# Mutating a minibinder against a MerR family regulator

The target was a MerR family transcriptional regulator from Actinomycetes, possibly a single domain of the full protein. The binder was an 84-residue helical minibinder.

Target sequence: MSGRPEGLSIGQVARRTGLSVHTLRFYEREGVLLSAPARRAGRQRVYGEDDVAWLRLCVVLRASGMPLPEIRRYTELAREGEGTEGARLALLRDHEARVTDQMAELTRCLDLIRYKVAVYEDLTAAATGAPGHGCGGAPGAVDPAPHGAGPAGGTGGPGAE

Starting binder: PSIPEQIERLHREHPELLAFLADADEDDEFRDAAIAGLDLLIRNEGPSPENLARIAEARAEVRGLSGDAAEDLFLTVAIGVVNS

Co-folded model of the target and the binder:
Amino acid sequence: MSGRPEGLSIGQVARRTGLSVHTLRFYEREGVLLSAPARRAGRQRVYGEDDVAWLRLCVVLRASGMPLPEIRRYTELAREGEGTEGARLALLRDHEARVTDQMAELTRCLDLIRYKVAVYEDLTAAATGAPGHGCGGAPGAVDPAPHGAGPAGGTGGPGAE
Amino acid sequence: PSIPEQIERLHREHPELLAFLADADEDDEFRDAAIAGLDLLIRNEGPSPENLARIAEARAEVRGLSGDAAEDLFLTVAIGVVNS
Repeated sequence: MSGRPEGLSIGQVARRTGLSVHTLRFYEREGVLLSAPARRAGRQRVYGEDDVAWLRLCVVLRASGMPLPEIRRYTELAREGEGTEGARLALLRDHEARVTDQMAELTRCLDLIRYKVAVYEDLTAAATGAPGHGCGGAPGAVDPAPHGAGPAGGTGGPGAE
Repeated sequence: PSIPEQIERLHREHPELLAFLADADEDDEFRDAAIAGLDLLIRNEGPSPENLARIAEARAEVRGLSGDAAEDLFLTVAIGVVNS
């Protein structure tokens, strides 16, 4: 069973996780690592593959909006180990609920965007088509340029922002 | 944005401020790197009087800090200055 004889440098971990060395040292100080990295002769920080895996999880949790204090608490519970599974589950369920709510909001936003895309697809098809194309696709005569939709959003060109 | 995202933004947009910290390992190296970074903050675009005071206070404090605390203090000040 082969592993790296000397472990990973902070630079190697940075490349593997997509984090800068400065963020890695910050995470160490904030208690987000499973363990303090060992130091080899010459005082350099040394990391293992488990540290990389843990940091990749932290990247996902941060990218999905989990607050750093909650990640710290999750890490503390993971270090304690057996018997903390319920507390870790509770933290993850709270985060799952937040992500689910964010997805629902984005879905509502996407529905509006899709409607607007369809409107401008019809307008641009009408603008390039002959009269009678699709029976009602009058070219942009009633809709303004890209500012908005309809007469209520009957807007001037791009400067109506 | 949270502190980790601000560190990544600082690294991406102002790598010269963090350059000496990348290779620092002993407390004195972190203290020296923090001072060099604080001096760069002054030179780049002349901070406001409030930011100059923050930089001066941090510079005086660094000598009494551990390496970890010196790096933390510098990062906090640099993030504040570039965001102001």

The site on the target comprised a loop (Gly18, Leu19, Ser20), helical residues (Val21, His22, Thr23, Arg25, Phe26, Tyr27, Arg29, Arg62, Leu68) and strand residues (Arg39, Arg43, Gln44, Arg45). All structures and binding effects here were computed, and none was measured in a laboratory.

Each mutant was made from, and compared with, the baseline: the best design up to that point. Mutations always refer to the binder.

## 1. D25F

With D25F, predicted binding deteriorated sharply relative to the baseline. Asp25, in a binder loop, had formed a salt bridge with the target's Arg39, and the mutant could not be placed reliably on the target. Lost charge pairing or the bulk of the new ring may have been responsible. The starting design remained the baseline.

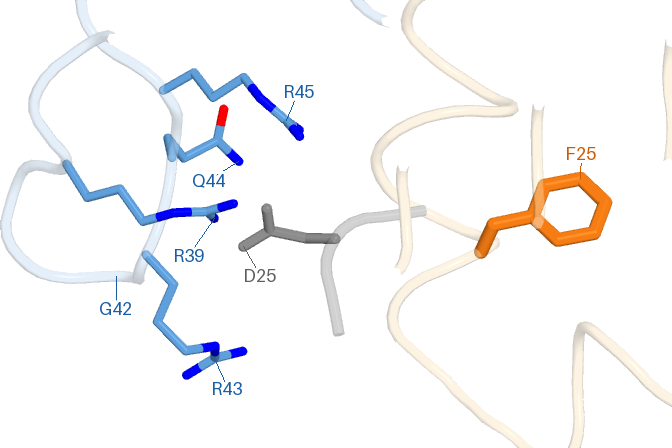
D25F overlaid on the baseline pose near target Arg39, Arg43 and Gln44, with the old side chain gray, the new one orange and target residues blue. Each close-up shows one of several predicted models, with close polar atoms joined by dashes; the text goes by what most predictions agree on, which may be fewer bonds.

## 2. I7N, D68A

I7N with D68A likely made a far poorer binder than the baseline. The binder's Ile7, in helix 1, had packed against target His22, Thr23 and Phe26. Its Asp68, in helix 5, had rested on target Arg29 and formed a salt bridge with Arg45. No dependable complex emerged, and the loss of hydrophobic surface could not be separated from the loss of charge. Neither mutation was kept.

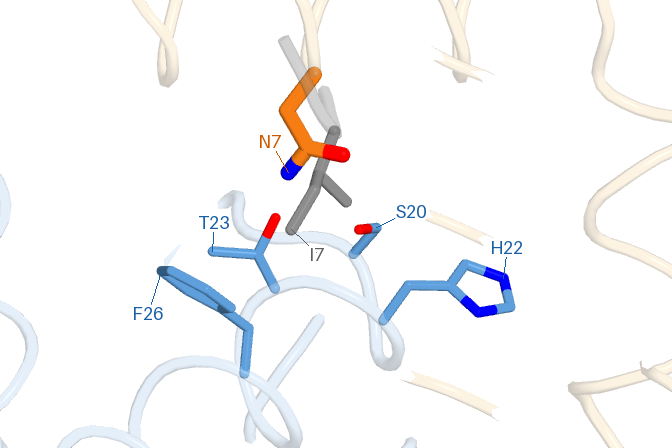
I7N overlaid on the baseline pose beside target His22, Thr23 and Phe26.

## 3. E8H, L18I, L75K

Predicted binding after E8H, L18I and L75K was much worse than that of the baseline. Glu8 in binder helix 1 had packed on target Leu19 and Ser20, and hydrogen-bonded to Thr23 and to Ser20, including its backbone. The binder's Leu18 had leaned on target His22, while its Leu75 only grazed Arg29. The mutant's position was uncertain, no single mutation could be blamed, and all were dropped.

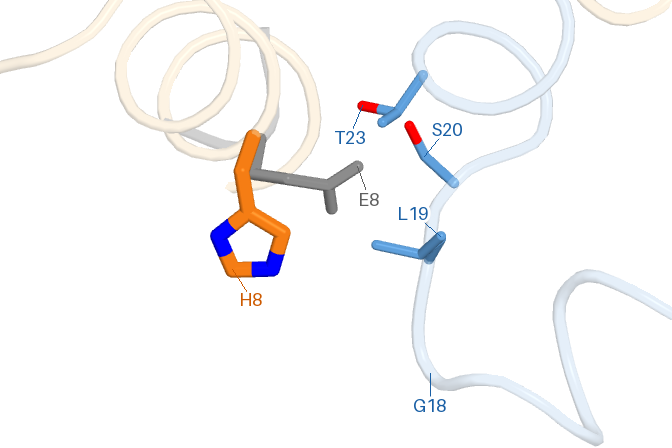
E8H overlaid on the baseline pose near target Leu19, Ser20 and Thr23.

## 4. L18K

With L18K alone, modelled binding fell steeply. Leu18 in binder helix 2 had covered target His22, and the lysine mutant found no convincing binding mode. A flexible, charged side chain probably replaced that nonpolar contact poorly, especially facing an arginine-rich site. Leu18 stayed.

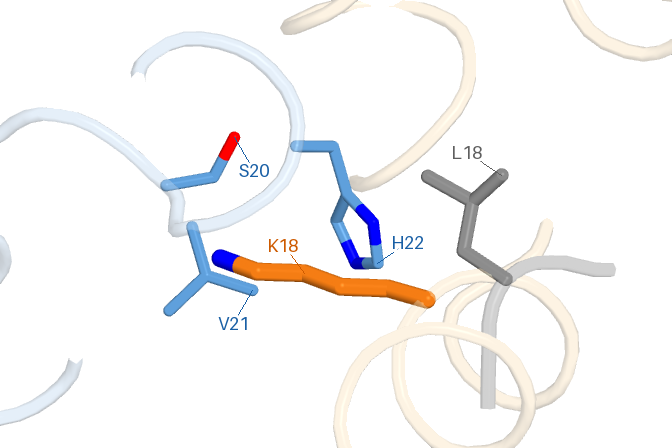
L18K overlaid on the baseline pose beside target Ser20, Val21 and His22.

## 5. I3P, P4D, A22E

I3P, P4D and A22E together likely made a better binder than the baseline. In binder helix 1, Pro3 packed on target Phe26 as isoleucine had. Asp4 retained the old proline's contacts with target Phe26, Tyr27 and Leu68, and added a hydrogen bond to Tyr27 and a salt bridge with Arg62. In helix 2, the binder's Ala22 had only brushed target Val21, His22 and Arg25, whereas Glu22 packed on His22 and hydrogen-bonded to it.

The new carboxylates plausibly helped by meeting donors and positive charge on the target, though no mutation was tested alone. This mutant became the baseline.

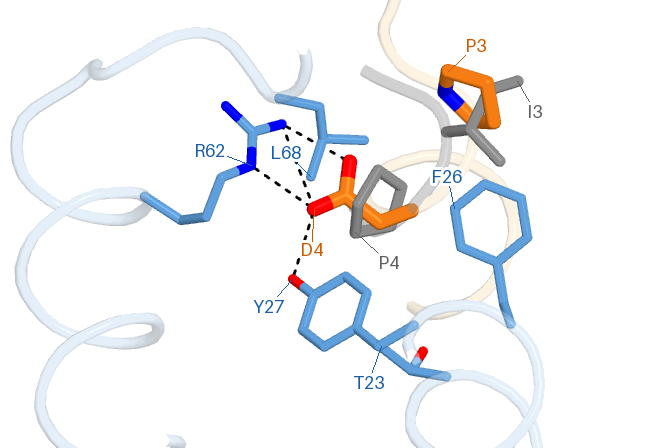
P4D and I3P with target Phe26, Tyr27, Arg62 and Leu68.

## 6. E8Q, D72Q, L75D

Predicted binding after E8Q, D72Q and L75D was far below that of the baseline. The binder's Glu8 had hydrogen-bonded to target Ser20 and Thr23. In helix 5, Asp72 had packed and formed a salt bridge with target Arg29, which Leu75 scarcely reached. No trustworthy pose remained. Neutral amides may have been weak substitutes for the carboxylates, but the effects were entangled, and the set was discarded.

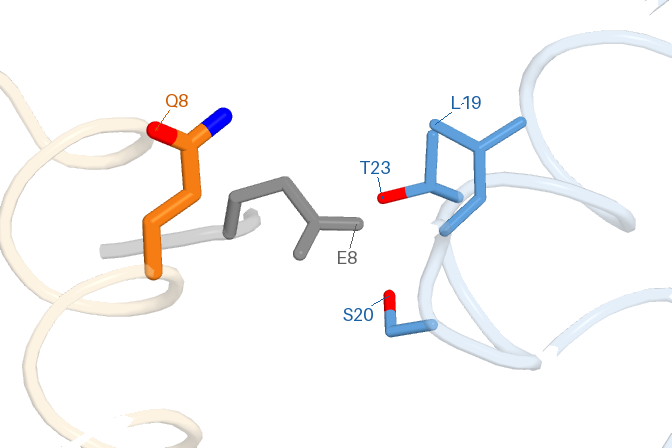
E8Q beside target Leu19, Ser20 and Thr23.

## 7. S2R, P3A, E5N

With S2R, P3A and E5N, computed binding deteriorated greatly. Near the binder's N-terminus, Ser2 had hydrogen-bonded to target Arg62, Glu5 had formed a salt bridge with the same arginine, and Pro3 had packed on Phe26. The mutant did not settle into a credible complex. Adding positive charge while removing negative charge beside Arg62 was a possible cause, as was the change at Pro3. The baseline stood.

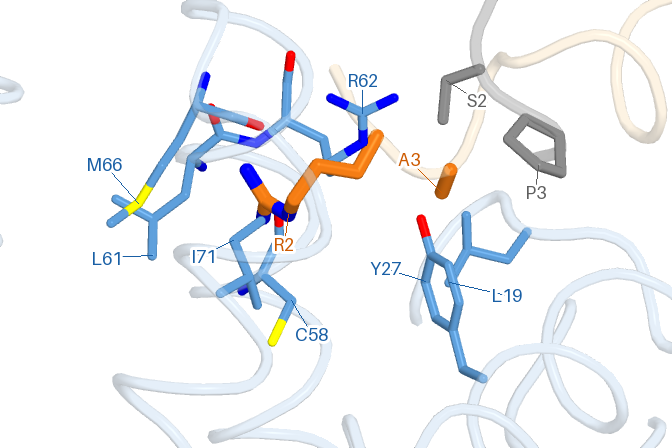
S2R and P3A overlaid on the baseline pose near target Tyr27, Leu61 and Arg62.

## 8. E26Q, F30Y

E26Q with F30Y likely gave a much weaker binder than the baseline. The binder's loop residue Glu26 had packed and formed a salt bridge with target Arg43; Gln26 instead hydrogen-bonded to the backbone of Gly42. In binder helix 3, Tyr30 kept the phenylalanine's packing on target Arg25 and added a hydrogen bond to it. The new bonds apparently did not offset the lost Arg43 contact or some cost of the added hydroxyl. Both mutations were rejected.

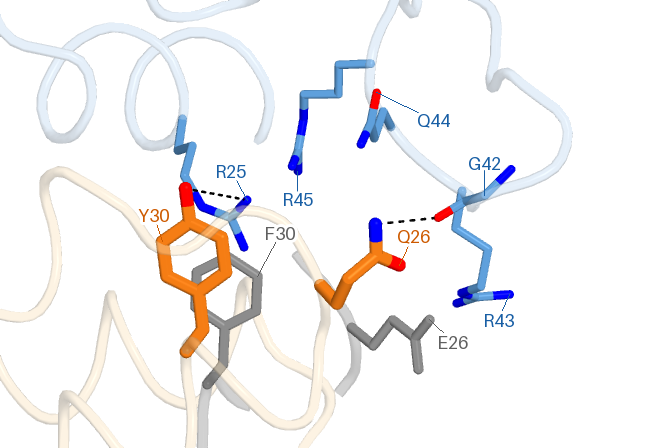
F30Y and E26Q with target Arg25, Gly42 and Arg43.

## 9. F20K, L40A

Predicted binding after F20K and L40A was better than that of the baseline. Neither binder position, in helices 2 and 3 respectively, touched the target consistently before or after, so the contacts did not explain the gain. An indirect effect on the binder's own fold was conceivable. Both mutations entered the baseline.

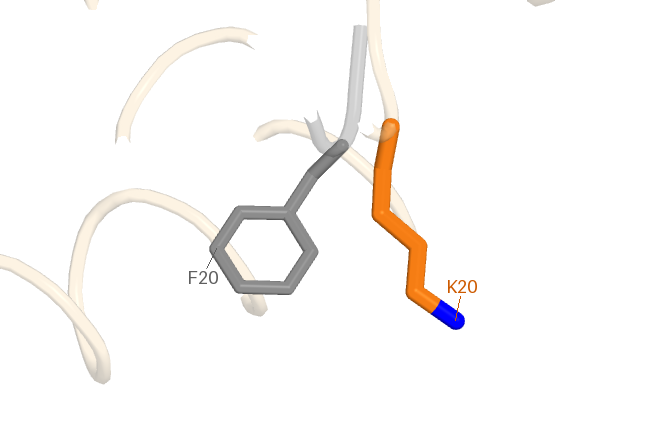
F20K, with no target residue near enough to be drawn.

## 10. H11A, E26L

With H11A and E26L, predicted binding declined. His11 in binder helix 1 had packed on target Ser20 and His22, but the short Ala11 hardly reached His22. The binder's Leu26 packed on target Arg43 as Glu26 had, and this baseline showed no salt bridge there to lose. Reduced packing at position 11 was the visible change, though lost charge at 26 could also have mattered. The pair was not retained.

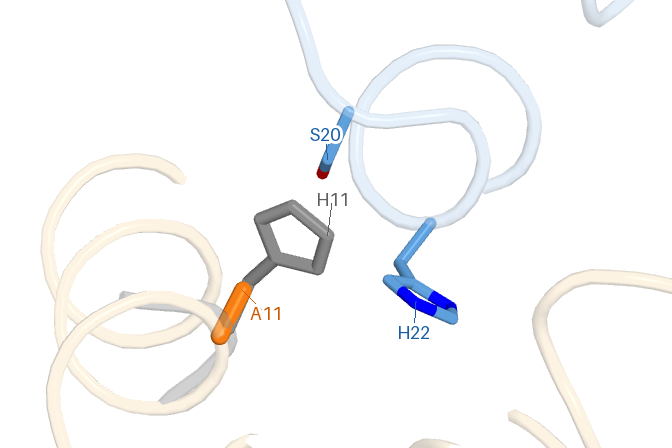
H11A beside target Ser20 and His22.

## 11. D68S

D68S likely made a far poorer binder than the baseline. The binder's Asp68 had lain against target Arg29 and paired with Arg45, and with serine the complex became ill-defined. This single mutation suggested that a small polar group could not stand in for a negative charge between these arginines. Asp68 was kept.

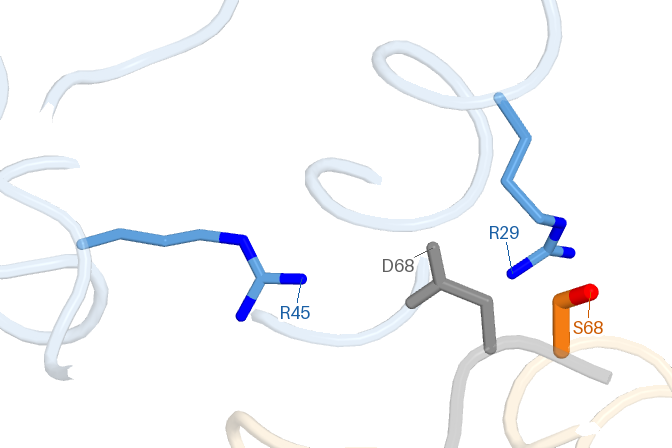
D68S with target Arg29 and Arg45.

## 12. E8N

Modelled binding after E8N was much worse than that of the baseline, and no reliable pose was obtained. The binder's Glu8 had hydrogen-bonded to target Thr23 and Ser20, including the Ser20 backbone. Asparagine is shorter and neutral. The earlier histidine and glutamine mutants, though they carried other mutations, also fit the inference that this spot needed a carboxylate with glutamate's reach. Glu8 stayed.

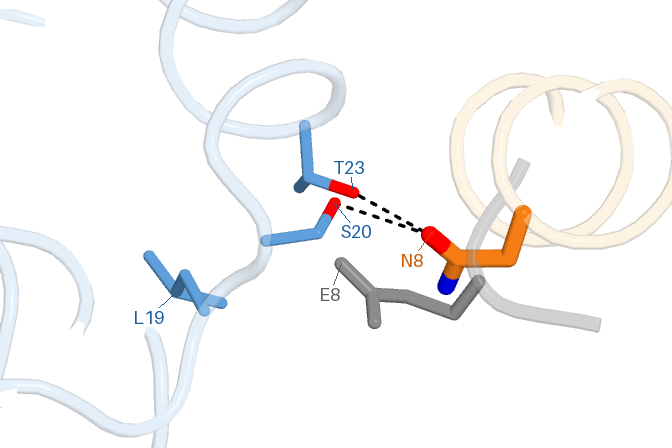
E8N beside target Leu19, Ser20 and Thr23.

## 13. I7V, L18N, L75Q

With I7V, L18N and L75Q, expected binding dropped sharply. The binder's Ile7 had packed on target His22, Thr23 and Phe26, and its Leu18 on His22, while Leu75 lay at the fringe of Arg29. The mutant's placement was unresolved. A smaller valine and a polar asparagine may have thinned the nonpolar cover around His22, but their shares were unknown. None of the mutations was carried forward.

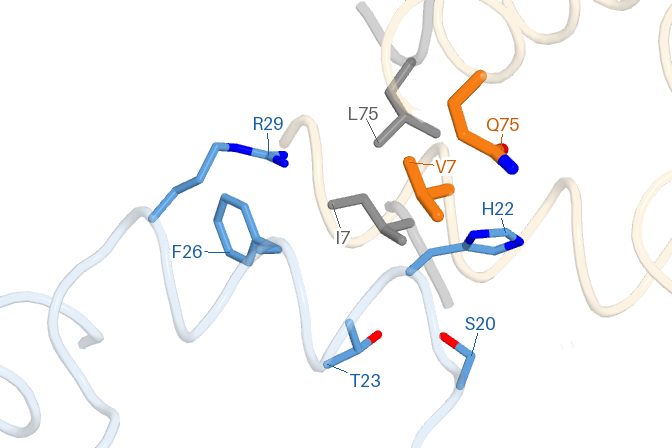
I7V and L75Q with target His22, Thr23, Phe26 and Arg29.

## 14. D68Q

D68Q likely produced a much weaker binder than the baseline, with no convincing complex. Glutamine is long and can hydrogen-bond, but it could not reproduce the salt bridge from the binder's Asp68 to target Arg45. With alanine and serine mutants also faring badly, missing charge seemed a better explanation than size. The baseline was unchanged.

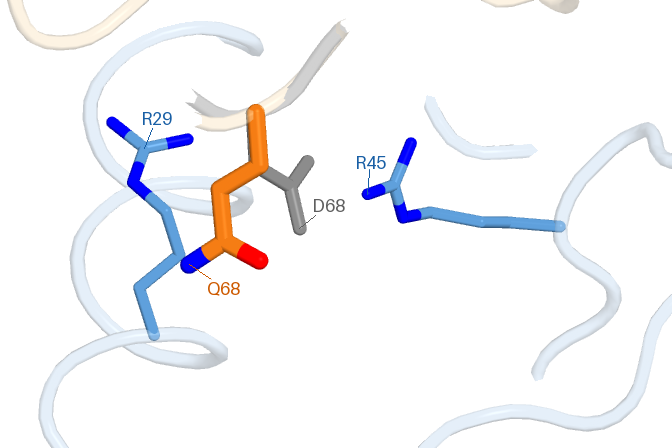
D68Q overlaid on the baseline pose near target Arg29 and Arg45.

## 15. A24L

Predicted binding after A24L was worse than that of the baseline. Ala24, in a binder loop, had lightly touched target Arg25, whereas Leu24 made no lasting target contact. Elsewhere, the binder's Glu71 gained a hydrogen bond to target His22. These changes did not clearly account for the decline, and Ala24 was retained.

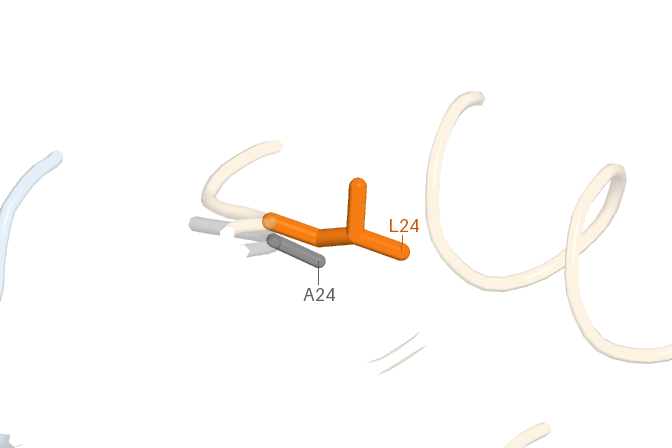
A24L, with no target residue within drawing range.

## 16. D4R

With D4R, computed binding deteriorated severely, and the binder could not be positioned with confidence. Its Asp4 had packed on target Phe26, Tyr27 and Leu68, hydrogen-bonded to Tyr27 and paired with Arg62. Since proline had been accommodated here, lost acidity alone seemed an incomplete explanation. Arginine probably also crowded the spot or repelled Arg62. Asp4 stayed.

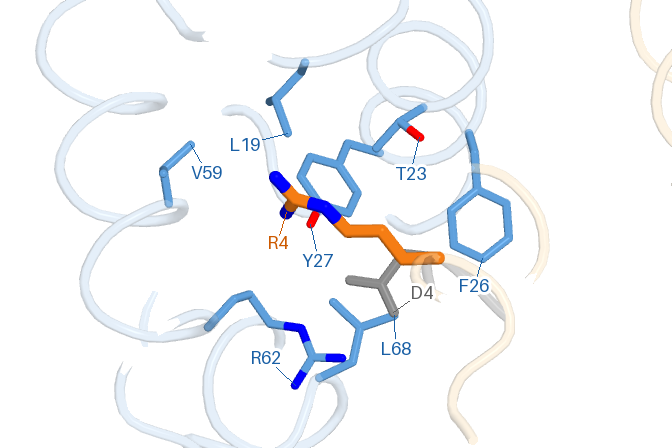
D4R overlaid on the baseline pose among target Phe26, Tyr27, Arg62 and Leu68.

## 17. S2A

S2A likely made a better binder than the baseline. The binder's Ser2 had hydrogen-bonded to target Arg62, which Ala2 only skimmed, so the contacts offered no direct reason for the gain. That bond was evidently dispensable, perhaps because the binder's Asp4 and Glu5 already engaged the arginine. S2A joined the baseline.

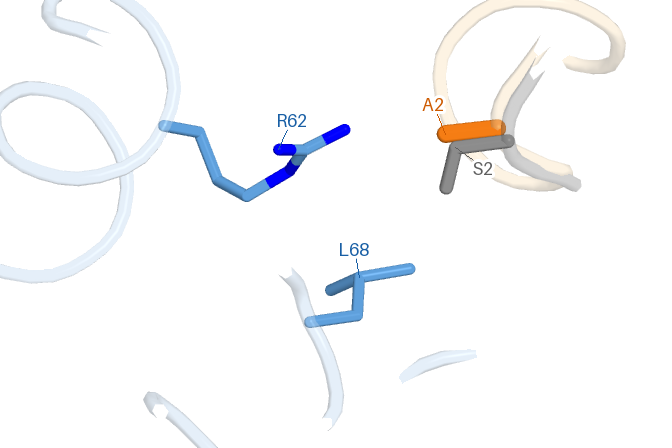
S2A near target Arg62 and Leu68.

## 18. I7K, D72Q

Predicted binding after I7K and D72Q was far worse than that of the baseline, and the pose was indeterminate. Lysine put a charge where the binder's Ile7 had packed on target His22, Thr23 and Phe26. Glutamine removed the charge that had paired its Asp72 with target Arg29. Either could have caused the loss, and neither was kept.

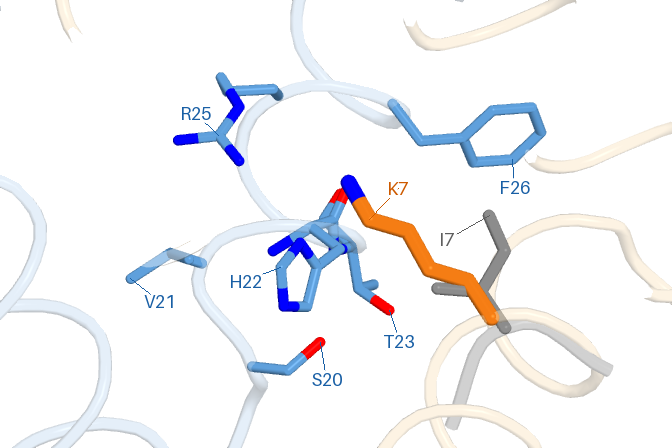
I7K overlaid on the baseline pose beside target His22, Thr23 and Phe26.

## The resulting design

The best design was mutant 17, carrying S2A, I3P, P4D, F20K, A22E and L40A. It was predicted to bind far better than the starting design, with a confidently modelled interface.

Final binder: PAPDEQIERLHREHPELLAKLEDADEDDEFRDAAIAGLDALIRNEGPSPENLARIAEARAEVRGLSGDAAEDLFLTVAIGVVNS

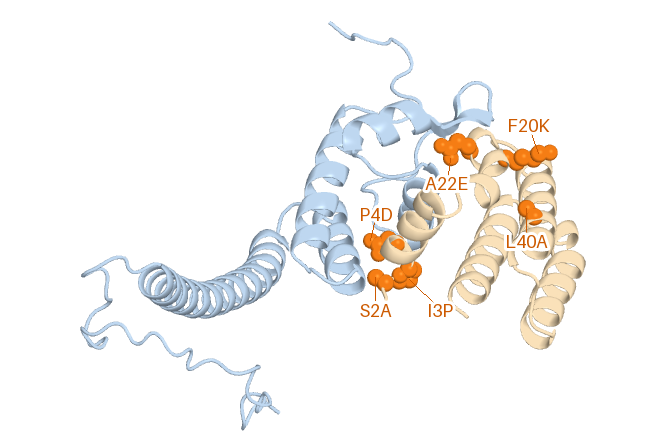
The final complex, with the target pale blue, the binder pale orange and side chains that differ from the start shown as orange spheres.

## What this target wants from a binder

The predictions favored acidic side chains facing the target's arginines and hydrogen-bond donors. Single mutations gave the clearest support for the binder's Glu8 at target Ser20 and Thr23, Asp68 at Arg45, and Asp4 (over arginine) at Tyr27 and Arg62. Binder Asp25 was also strongly preferred to phenylalanine, although in the final model it packed on target Gln44 instead of pairing with Arg39.

Other favored designs' contacts rested on weaker evidence: binder Glu5 with target Arg62, Glu22 with His22, Glu26 with Arg43, and Asp72 with Arg29 were changed only in combinations. The binder's Glu71, which paired with target Arg25 and Arg29, was never mutated.

The models also favored close packing around target His22 and Phe26, supplied by the binder's Pro3, Ile7, His11 and Leu18, with Phe30 resting on target Arg25. Of these, only Leu18 was tested alone. At the edge, alanine was preferred at binder positions 2 and 24.

The predictions argued against neutralizing interface carboxylates, even to similar amides, against placing lysine or arginine on the binding face, and against shrinking the side chains around His22 or making them more polar. An extra hydrogen bond did not by itself signal a better design.